Mutations in a nanobody against a Campylobacter citrate lyase acyl carrier protein

The target was the citrate lyase acyl carrier protein of an unclassified Campylobacter.

Target sequence: MITTIASAGSLESGDVLISVSPANVGRKIELNSSVYKQFGEQILASVNEVLDEYDIKNVTIKIEDKGALDLVIRARLKTAIFRASLKDYDWESELC

Starting nanobody (numbered sequentially, not by an antibody scheme): EVQLVESGGGLVQAGGSLRLSCVASGIIFDVHIMAWYRQPPGNERDWVATILETLTEYADSVKGRFTVSRDNAKNTLYLQMNSLEPEDTATYYCWDKNRKIWGQGTLVTVSS

Predicted complex (target, then binder):
């Protein structure tokens, strides 16, 4: 699914910067958030819900949250996923 | 079992328009990453467009002329092709990235 490195968002206040890259095995989610202690579990749950929706099993995600609302986090994650999944870079080798 | 069936290809004069359809059977694909590829005669398959929900992106060669869209109620992916050029001549394939399946392809021939 994830074939390239891509990102979405910014480090501005009220935004989130999400970077997505390929992984061989499982989901590796690194969360750096100014509200981690208060909302960290909720943010991780939202991220996993989006990944489940798109059936993404293998991915590395780096999240730098500057107080983004849940809707913003989900939107940035979806955009980063899309940018990392535009085309199958080496799809002909997979056919053989 | 999931199958993708393309249709709408044919012969068209340069400057003309065609609308391709790709019907998915057997599953609901409303959150799948879907794409159009094309294979010109004697060449490799080239990426044309990708769609995820409302997010769309296009190859530079077709941007502004082609529009990808989907109708989730009909499990159908569309490619609207306007201002067609002879260089657009190819077999067009739809691709479901989540399932890793291709359609059978539909031939588009653009005459000068």
């Amino acid at each position: 699914m994830i074939t390239t490195i891509a990102s979405a968002g910014s480090l501005e206040s009220g935004d989130v910067l999400i970077s997505v890259s390929p992984a061989n095995v499982g989901r590796k989610i690194e969360l750096n958030s100014s509200v981690y202690k208060q909302f960290g579990e909720q943010i991780l749950a939202s991220v996993n819900e989006v990944l489940d929706e798109y059936d993404i099993k293998n991915v590395t995600i780096k999240i730098e949250d500057k107080g983004a609302l849940d809707l913003v986090i989900r939107a940035r994650l979806k955009t980063a996923i899309f940018r990392a999944s535009l085309k199958d870079y080496d799809w002909e080798s997979e056919l053989c | 079992e999931v199958q993708l069936v393309e249709s709408g290809g044919g012969l068209v004069q340069a400057g003309g328009s065609l609308r391709l359809s790709c019907v998915a059977s057997g599953i609901i694909f409303d959150v799948h990453i879907m794409a159009w590829y094309r294979q010109p005669p004697g060449n490799e398959r080239d990426w044309v467009a990708t769609i995820l929900e409302t997010l769309t992106e296009y190859a530079d060669s077709v941007k502004g002329r082609f529009t990808v869209s989907r109708d989730n109620a009909k499990n159908t992916l569309y490619l609207q092709m306007n201002s067609l050029e002879p260089e657009d001549t190819a077999t067009y394939y739809c691709w479901d990235k989540n399932r890793k399946i291709w359609g059978q392809g539909t031939l588009v021939t653009v005459s000068s």

All structures and binding outcomes below were predicted by computation, and none was measured experimentally.

Round 1. L52->Y changed a CDR2 leucine that rested against target Y54 and F82. Predicted affinity fell sharply relative to the starting design, which remained the working design. The variant could not be placed reliably on the target. The space beside these two aromatic rings may fit leucine too closely to accept a larger, rigid side chain.

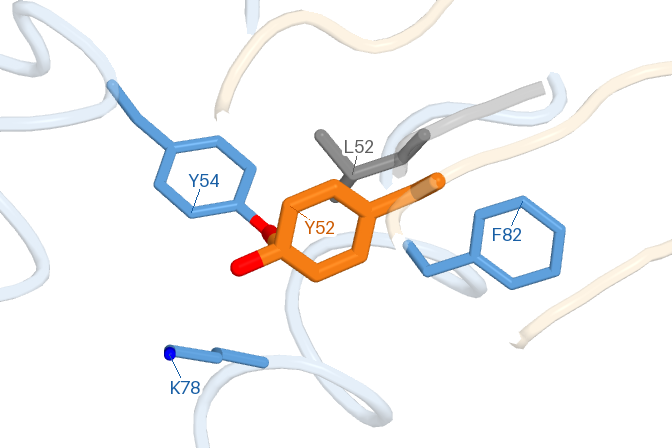
L52->Y beside target Y54, K78 and F82, with the old side chain in gray, the new one in orange and target residues in blue. Throughout, dashed lines are the polar contacts of just the one model drawn; the text goes by what most predictions agree on, which may be fewer bonds.

Round 2. E53->D shortened a CDR2 glutamate that formed a salt bridge with target K78, hydrogen-bonded to and lay against target Y54, and sat near the like-charged target E53. With this mutation, the binder was predicted to bind more loosely, and it was not kept. No dependable complex emerged. Aspartate retains the charge but is one carbon shorter, so it may not reach both K78 and Y54.

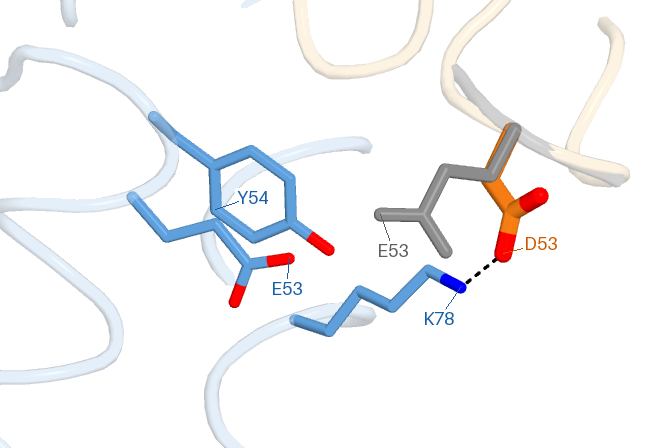
E53->D in the binder, with target E53, Y54 and K78.

Round 3. R99->P replaced a CDR3 arginine that had no lasting contact with the target. The variant was predicted to bind much less strongly and was discarded. Its position on the target was uncertain, and lost contacts do not explain the result. Proline restricts the backbone and may have distorted the loop carrying binder K97 and N98, both of which touched the target.

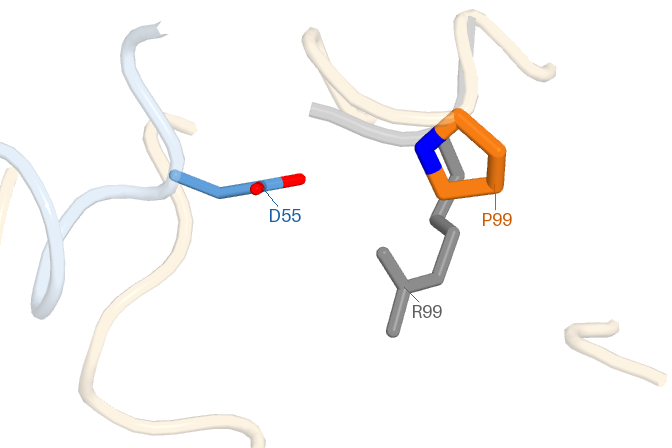
R99->P laid onto the earlier design's pose, with target D55.

Round 4. V31->H altered a CDR1 valine that lay against target E53 and Y54. Relative to the working design, predicted binding improved, and the mutation was carried forward. H31 kept both contacts and added a hydrogen bond to target E53. A polar ring plausibly suits a site made of a carboxylate and a tyrosine better than valine does, although the hydrogen bond need not have been the cause.

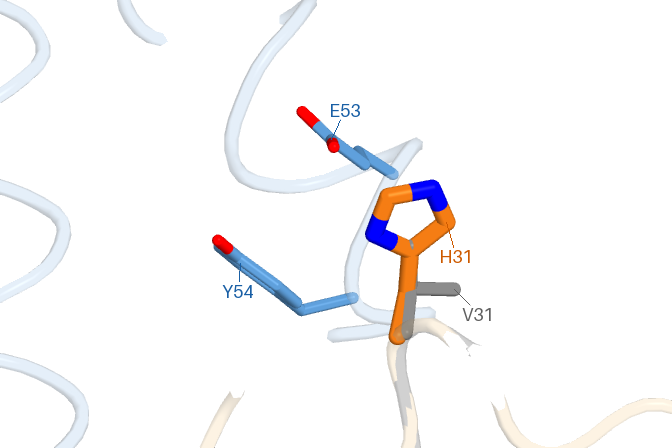
V31->H with target E53 and Y54.

Round 5. K97->W replaced a CDR3 lysine that touched target M1 and S85 and formed a salt bridge with target D88. The variant was a worse predicted binder than the working design and was dropped. W97 lay against target I56 and S85, and the pose shifted. Binder I33 moved from target M1 to I81 and S85, and hydrogen bonds were lost from binder H31 to target E53 and from binder Y37 to the target D88 backbone. The bulky, neutral ring probably fitted poorly in a site suited to a slender, charged chain.

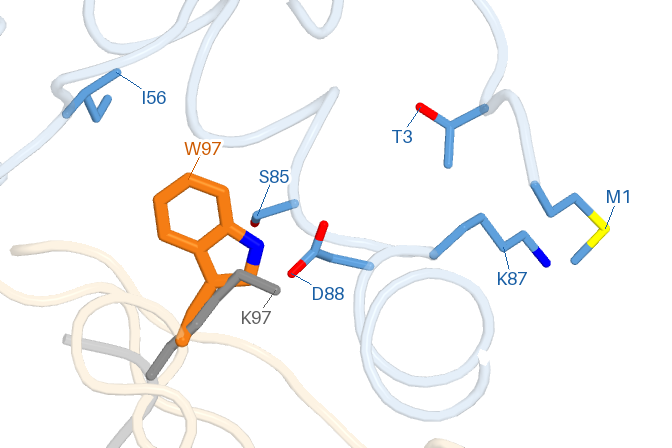
K97->W with target M1, T3, I56, S85, K87 and D88.

Round 6. L52->A trimmed the CDR2 leucine in contact with target Y54 and F82. Computed affinity dropped far below that of the working design, so leucine stayed. The prediction gave no trustworthy binding arrangement. Alanine probably left a gap beside the rings, and together with the tyrosine result this suggested a narrow size requirement.

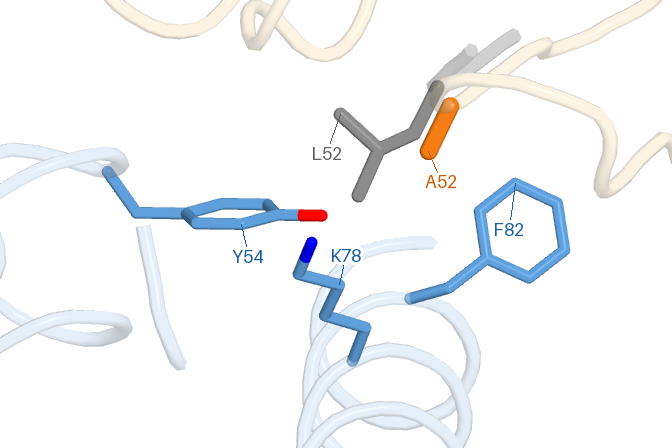
L52->A with target Y54, K78 and F82.

Round 7. T50->I + E57->K changed two CDR2 residues that both touched target F82 and L86, with T50 also hydrogen-bonding to the L86 backbone. The binder carrying this pair was predicted to bind far more loosely, and neither mutation was retained. It had no well-defined pose. Isoleucine lacks threonine's hydroxyl, and lysine reverses the charge near a lysine-bearing stretch of the target. Either could have been responsible.

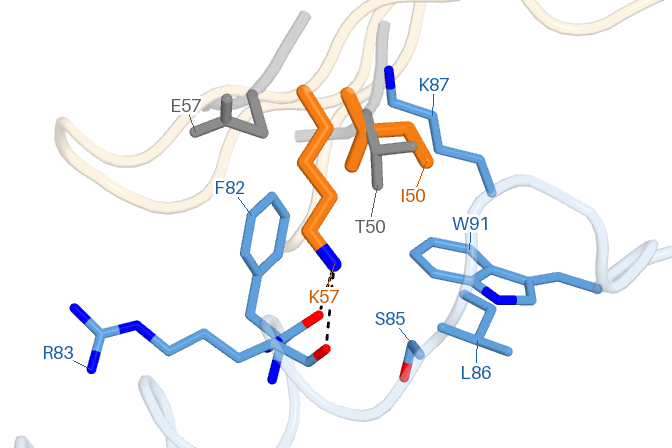
T50->I + E57->K with target F82, R83, S85, L86, K87 and W91.

Round 8. I33->P + L55->H replaced the CDR1 isoleucine against target M1 and the CDR2 leucine against target K78 and F82. The variant was expected to bind much less strongly and was set aside. No reliable complex was obtained. Proline may have disturbed the backbone at the end of CDR1, or histidine may have been too polar for the surface of F82. The two effects could not be separated.

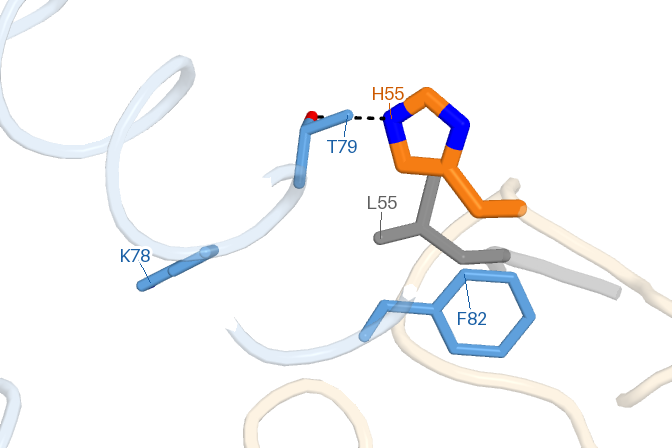
L55->H with target K78, T79 and F82.

Round 9. I51->L exchanged a CDR2 residue that only grazed target F82. Predicted binding was essentially unchanged, and the working design kept isoleucine. L51 made the same marginal contact. A swap between similar hydrophobic residues probably mattered little at a position so weakly involved in the interface.

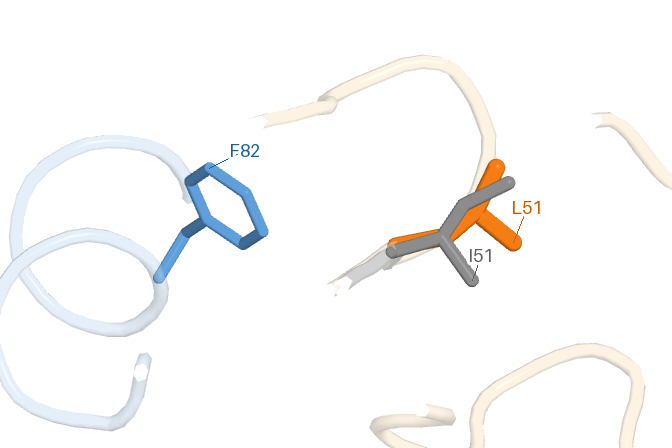
I51->L with target F82.

Round 10. I33->Y + L55->M again changed the CDR1 contact with target M1 and the CDR2 contact with target K78 and F82. The variant was a far worse predicted binder than the working design and was not carried forward. Its placement was unresolved. Methionine is a conservative replacement for leucine, so crowding by the larger tyrosine was the more plausible explanation, but I33->Y was not tested alone.

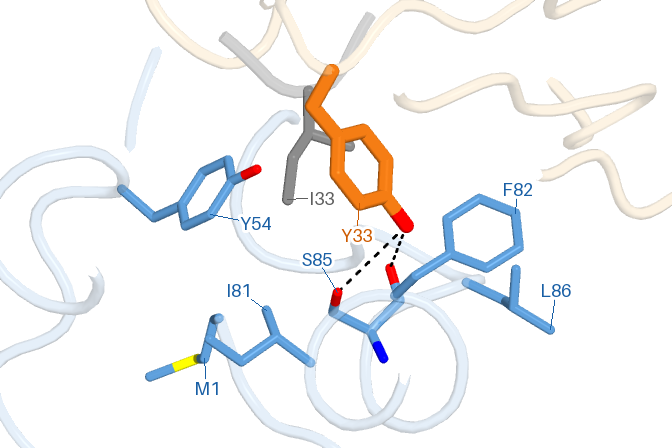
I33->Y with target M1, Y54, I81, F82, S85 and L86.

Round 11. H31->F + T50->L replaced the CDR1 histidine against target E53 and Y54 and the CDR2 threonine against target F82 and L86. The old residues also hydrogen-bonded to target E53 and the L86 backbone, respectively. Predicted affinity was greatly diminished, and the pair was discarded. The variant did not settle into a credible pose. Both mutations removed polar groups and neither was isolated, although the result echoed round 7, which also put a larger hydrophobic residue at position 50.

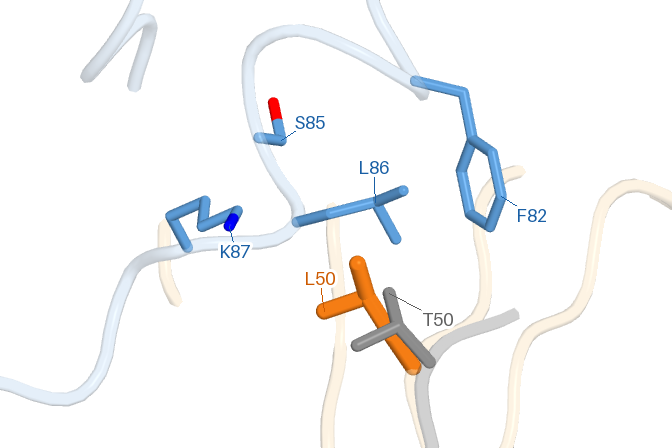
T50->L with target F82, S85, L86 and K87.

Round 12. L55->M + T56->I changed the CDR2 leucine on target K78 and F82 and the adjacent threonine, which only brushed F82. With both in place, the binder was predicted to bind more tightly, and this variant became the working design. M55 kept the leucine's contacts and also reached target T79, while binder I56 remained peripheral. Binder K97 gained a hydrogen bond to the target S85 backbone. The longer, flexible methionine may have covered the target helix better, but the gain could be assigned only to the pair. Its tolerance here pointed further toward I33->Y as the problem in round 10.

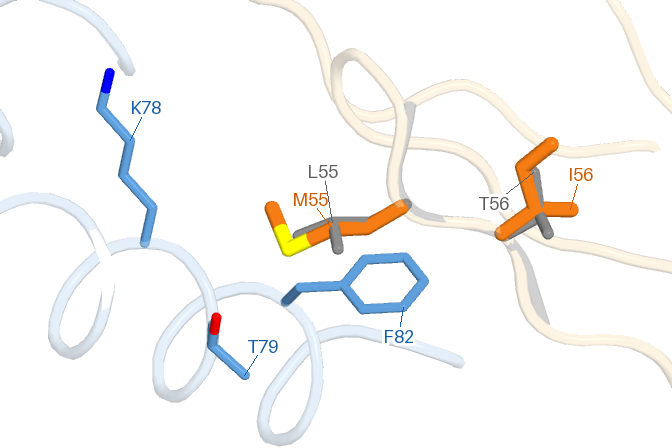
L55->M + T56->I with target K78, T79 and F82.

Round 13. K97->V shortened the CDR3 lysine, which now hydrogen-bonded to the backbones of target M1, S85 and K87 and lay against M1 and D88. The variant was predicted to bind far less strongly, and lysine was retained. No convincing complex was found. Valine has neither the reach nor the amino group to engage these backbone oxygens, which, as with tryptophan, suggested a need for a long chain with a polar tip.

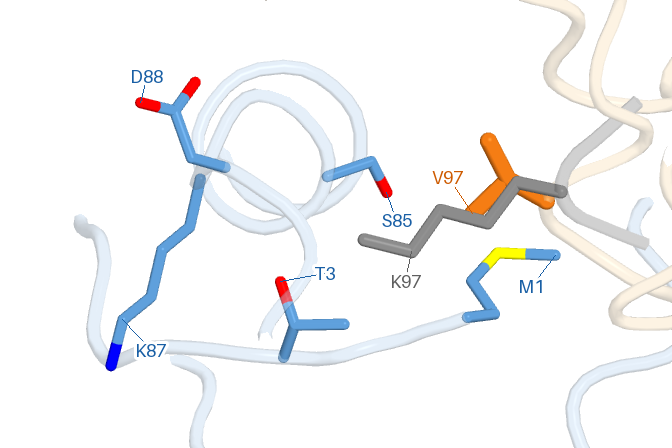
K97->V with target M1, T3, S85, K87 and D88.

Round 14. L52->I moved the branch point of the CDR2 side chain lying on target Y54 and F82. Relative to the working design, computed binding deteriorated severely, and the mutation was dropped. The binder again lacked a dependable pose. Because isoleucine matches leucine in size and hydrophobicity, the results at this position implied that shape mattered as well as volume.

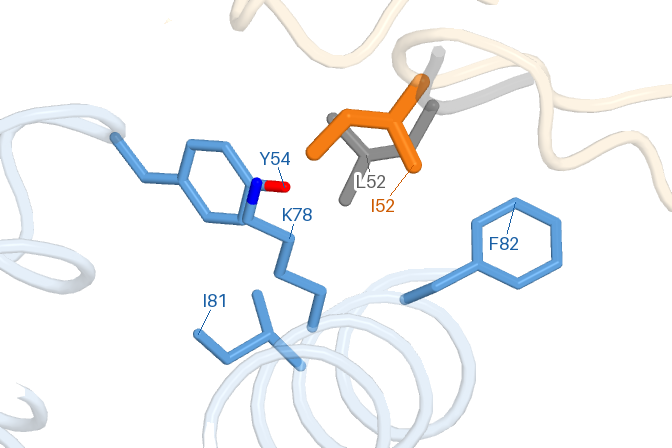
L52->I with target Y54, K78, I81 and F82.

Round 15. D30->S removed a charge from a CDR1 position with no persistent target contact. The variant was predicted to be about as good a binder as the working design, which was left unchanged. S30 also stayed clear of the target. Binder R45 and W102 lost contact with target W91 at little apparent cost, suggesting that those contacts contributed little.

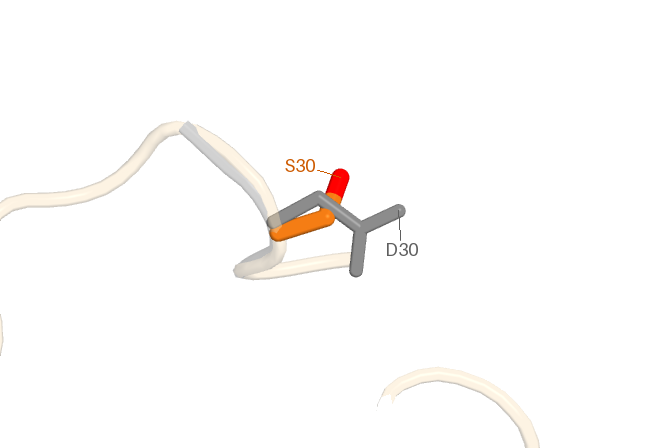
D30->S, with no target residue close enough to be drawn.

Round 16. M55->L + K97->R restored leucine at the CDR2 position touching target K78, T79 and F82, and replaced the CDR3 lysine bonded to the target M1, S85 and K87 backbones. Predicted affinity fell steeply, and neither mutation was kept. L55 touched T79 and F82 but not K78. R97 formed a salt bridge with target D88 and a hydrogen bond to the target Y54 backbone, but made none of the lysine's backbone bonds. Contacts elsewhere rearranged, with binder I33 moving from target M1 to Y54 and binder H31 leaving Y54. Positive charge alone may not suffice at position 97, although the reversion at 55 could have contributed.

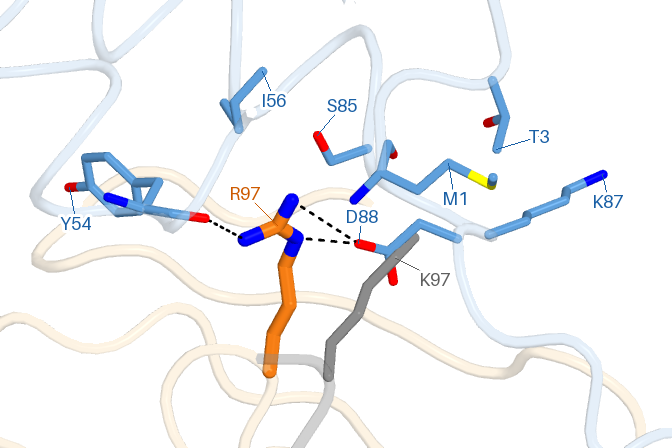
K97->R with target M1, T3, Y54, I56, S85, K87 and D88.

Round 17. I56->M changed the CDR2 residue at the fringe of target F82. With this mutation, the binder was predicted to bind about as before, so isoleucine stayed. M56 was equally peripheral, and binder R45 lost its contact with target W91. The position probably lay too far out to distinguish between these two hydrophobic side chains.

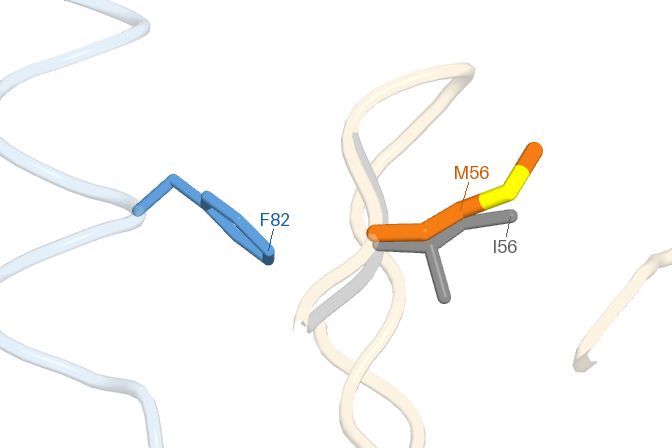
I56->M with target F82.

Round 18. F29->S replaced a CDR1 phenylalanine that made no sustained contact with the target. The variant was predicted to bind more strongly and became the working design. S29 made no lasting contact either. Binder H31 lost its hydrogen bond to target E53, and binder R45 and W102 lost contact with target W91. The contacts therefore did not explain the gain, which may have come from a change in CDR1 conformation.

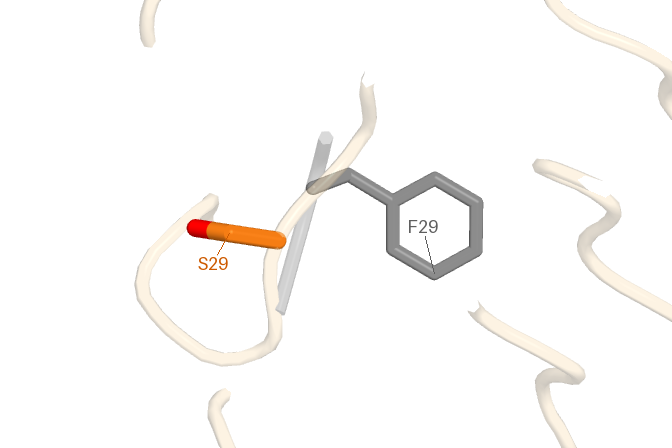
F29->S, with no target residue close enough to be drawn.

The best design overall carried F29->S + V31->H + L55->M + T56->I. It was predicted to bind far better than the starting nanobody, and its modelled interface was of moderate confidence.

Final sequence: EVQLVESGGGLVQAGGSLRLSCVASGIISDHHIMAWYRQPPGNERDWVATILETMIEYADSVKGRFTVSRDNAKNTLYLQMNSLEPEDTATYYCWDKNRKIWGQGTLVTVSS

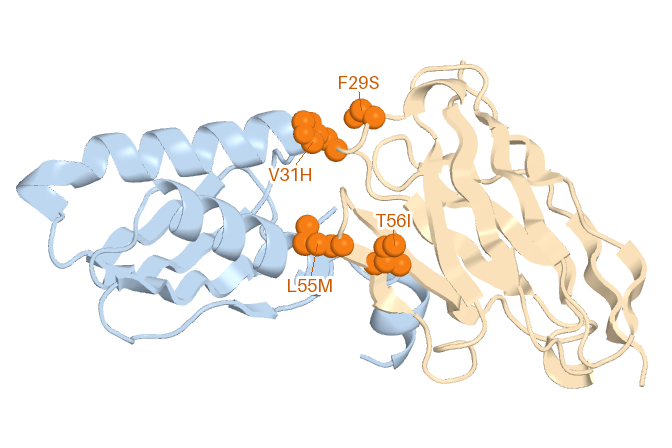
The final complex, with the target in pale blue, the binder in pale orange and side chains that differ from the start as orange spheres.

The predictions favored a binder whose CDR2 fitted closely against the helical surface around target Y54, K78 and F82. Leucine was preferred at binder position 52, where larger, smaller and differently branched residues all caused large predicted losses. Position 53 favored a full-length glutamate reaching target K78 and Y54. Methionine at 55, paired with isoleucine at 56, extended over target T79. In CDR1, histidine at 31 was preferred to valine against target E53 and Y54, although its hydrogen bond appeared dispensable.

The target's loops offered mainly backbone partners. Binder K97 bonded to the backbones of target M1, S85 and K87 and to T3, and the predictions favored lysine's long, slender, amine-tipped chain there. Binder T50 and framework W47 bonded to the target L86 backbone, while the unvaried Y37 and N98 bonded to the backbones of target D88 and Y54, respectively.

The predictions argued against proline at binder position 99 and bulky or short hydrophobic residues at 97. Evidence from paired mutations also favored keeping binder I33, T50 and E57 and avoiding arginine at 97, with less certainty. Positions 30, 51 and 56 tolerated the modest changes tried, and serine was favored over phenylalanine at 29 despite making no steady contact with the target.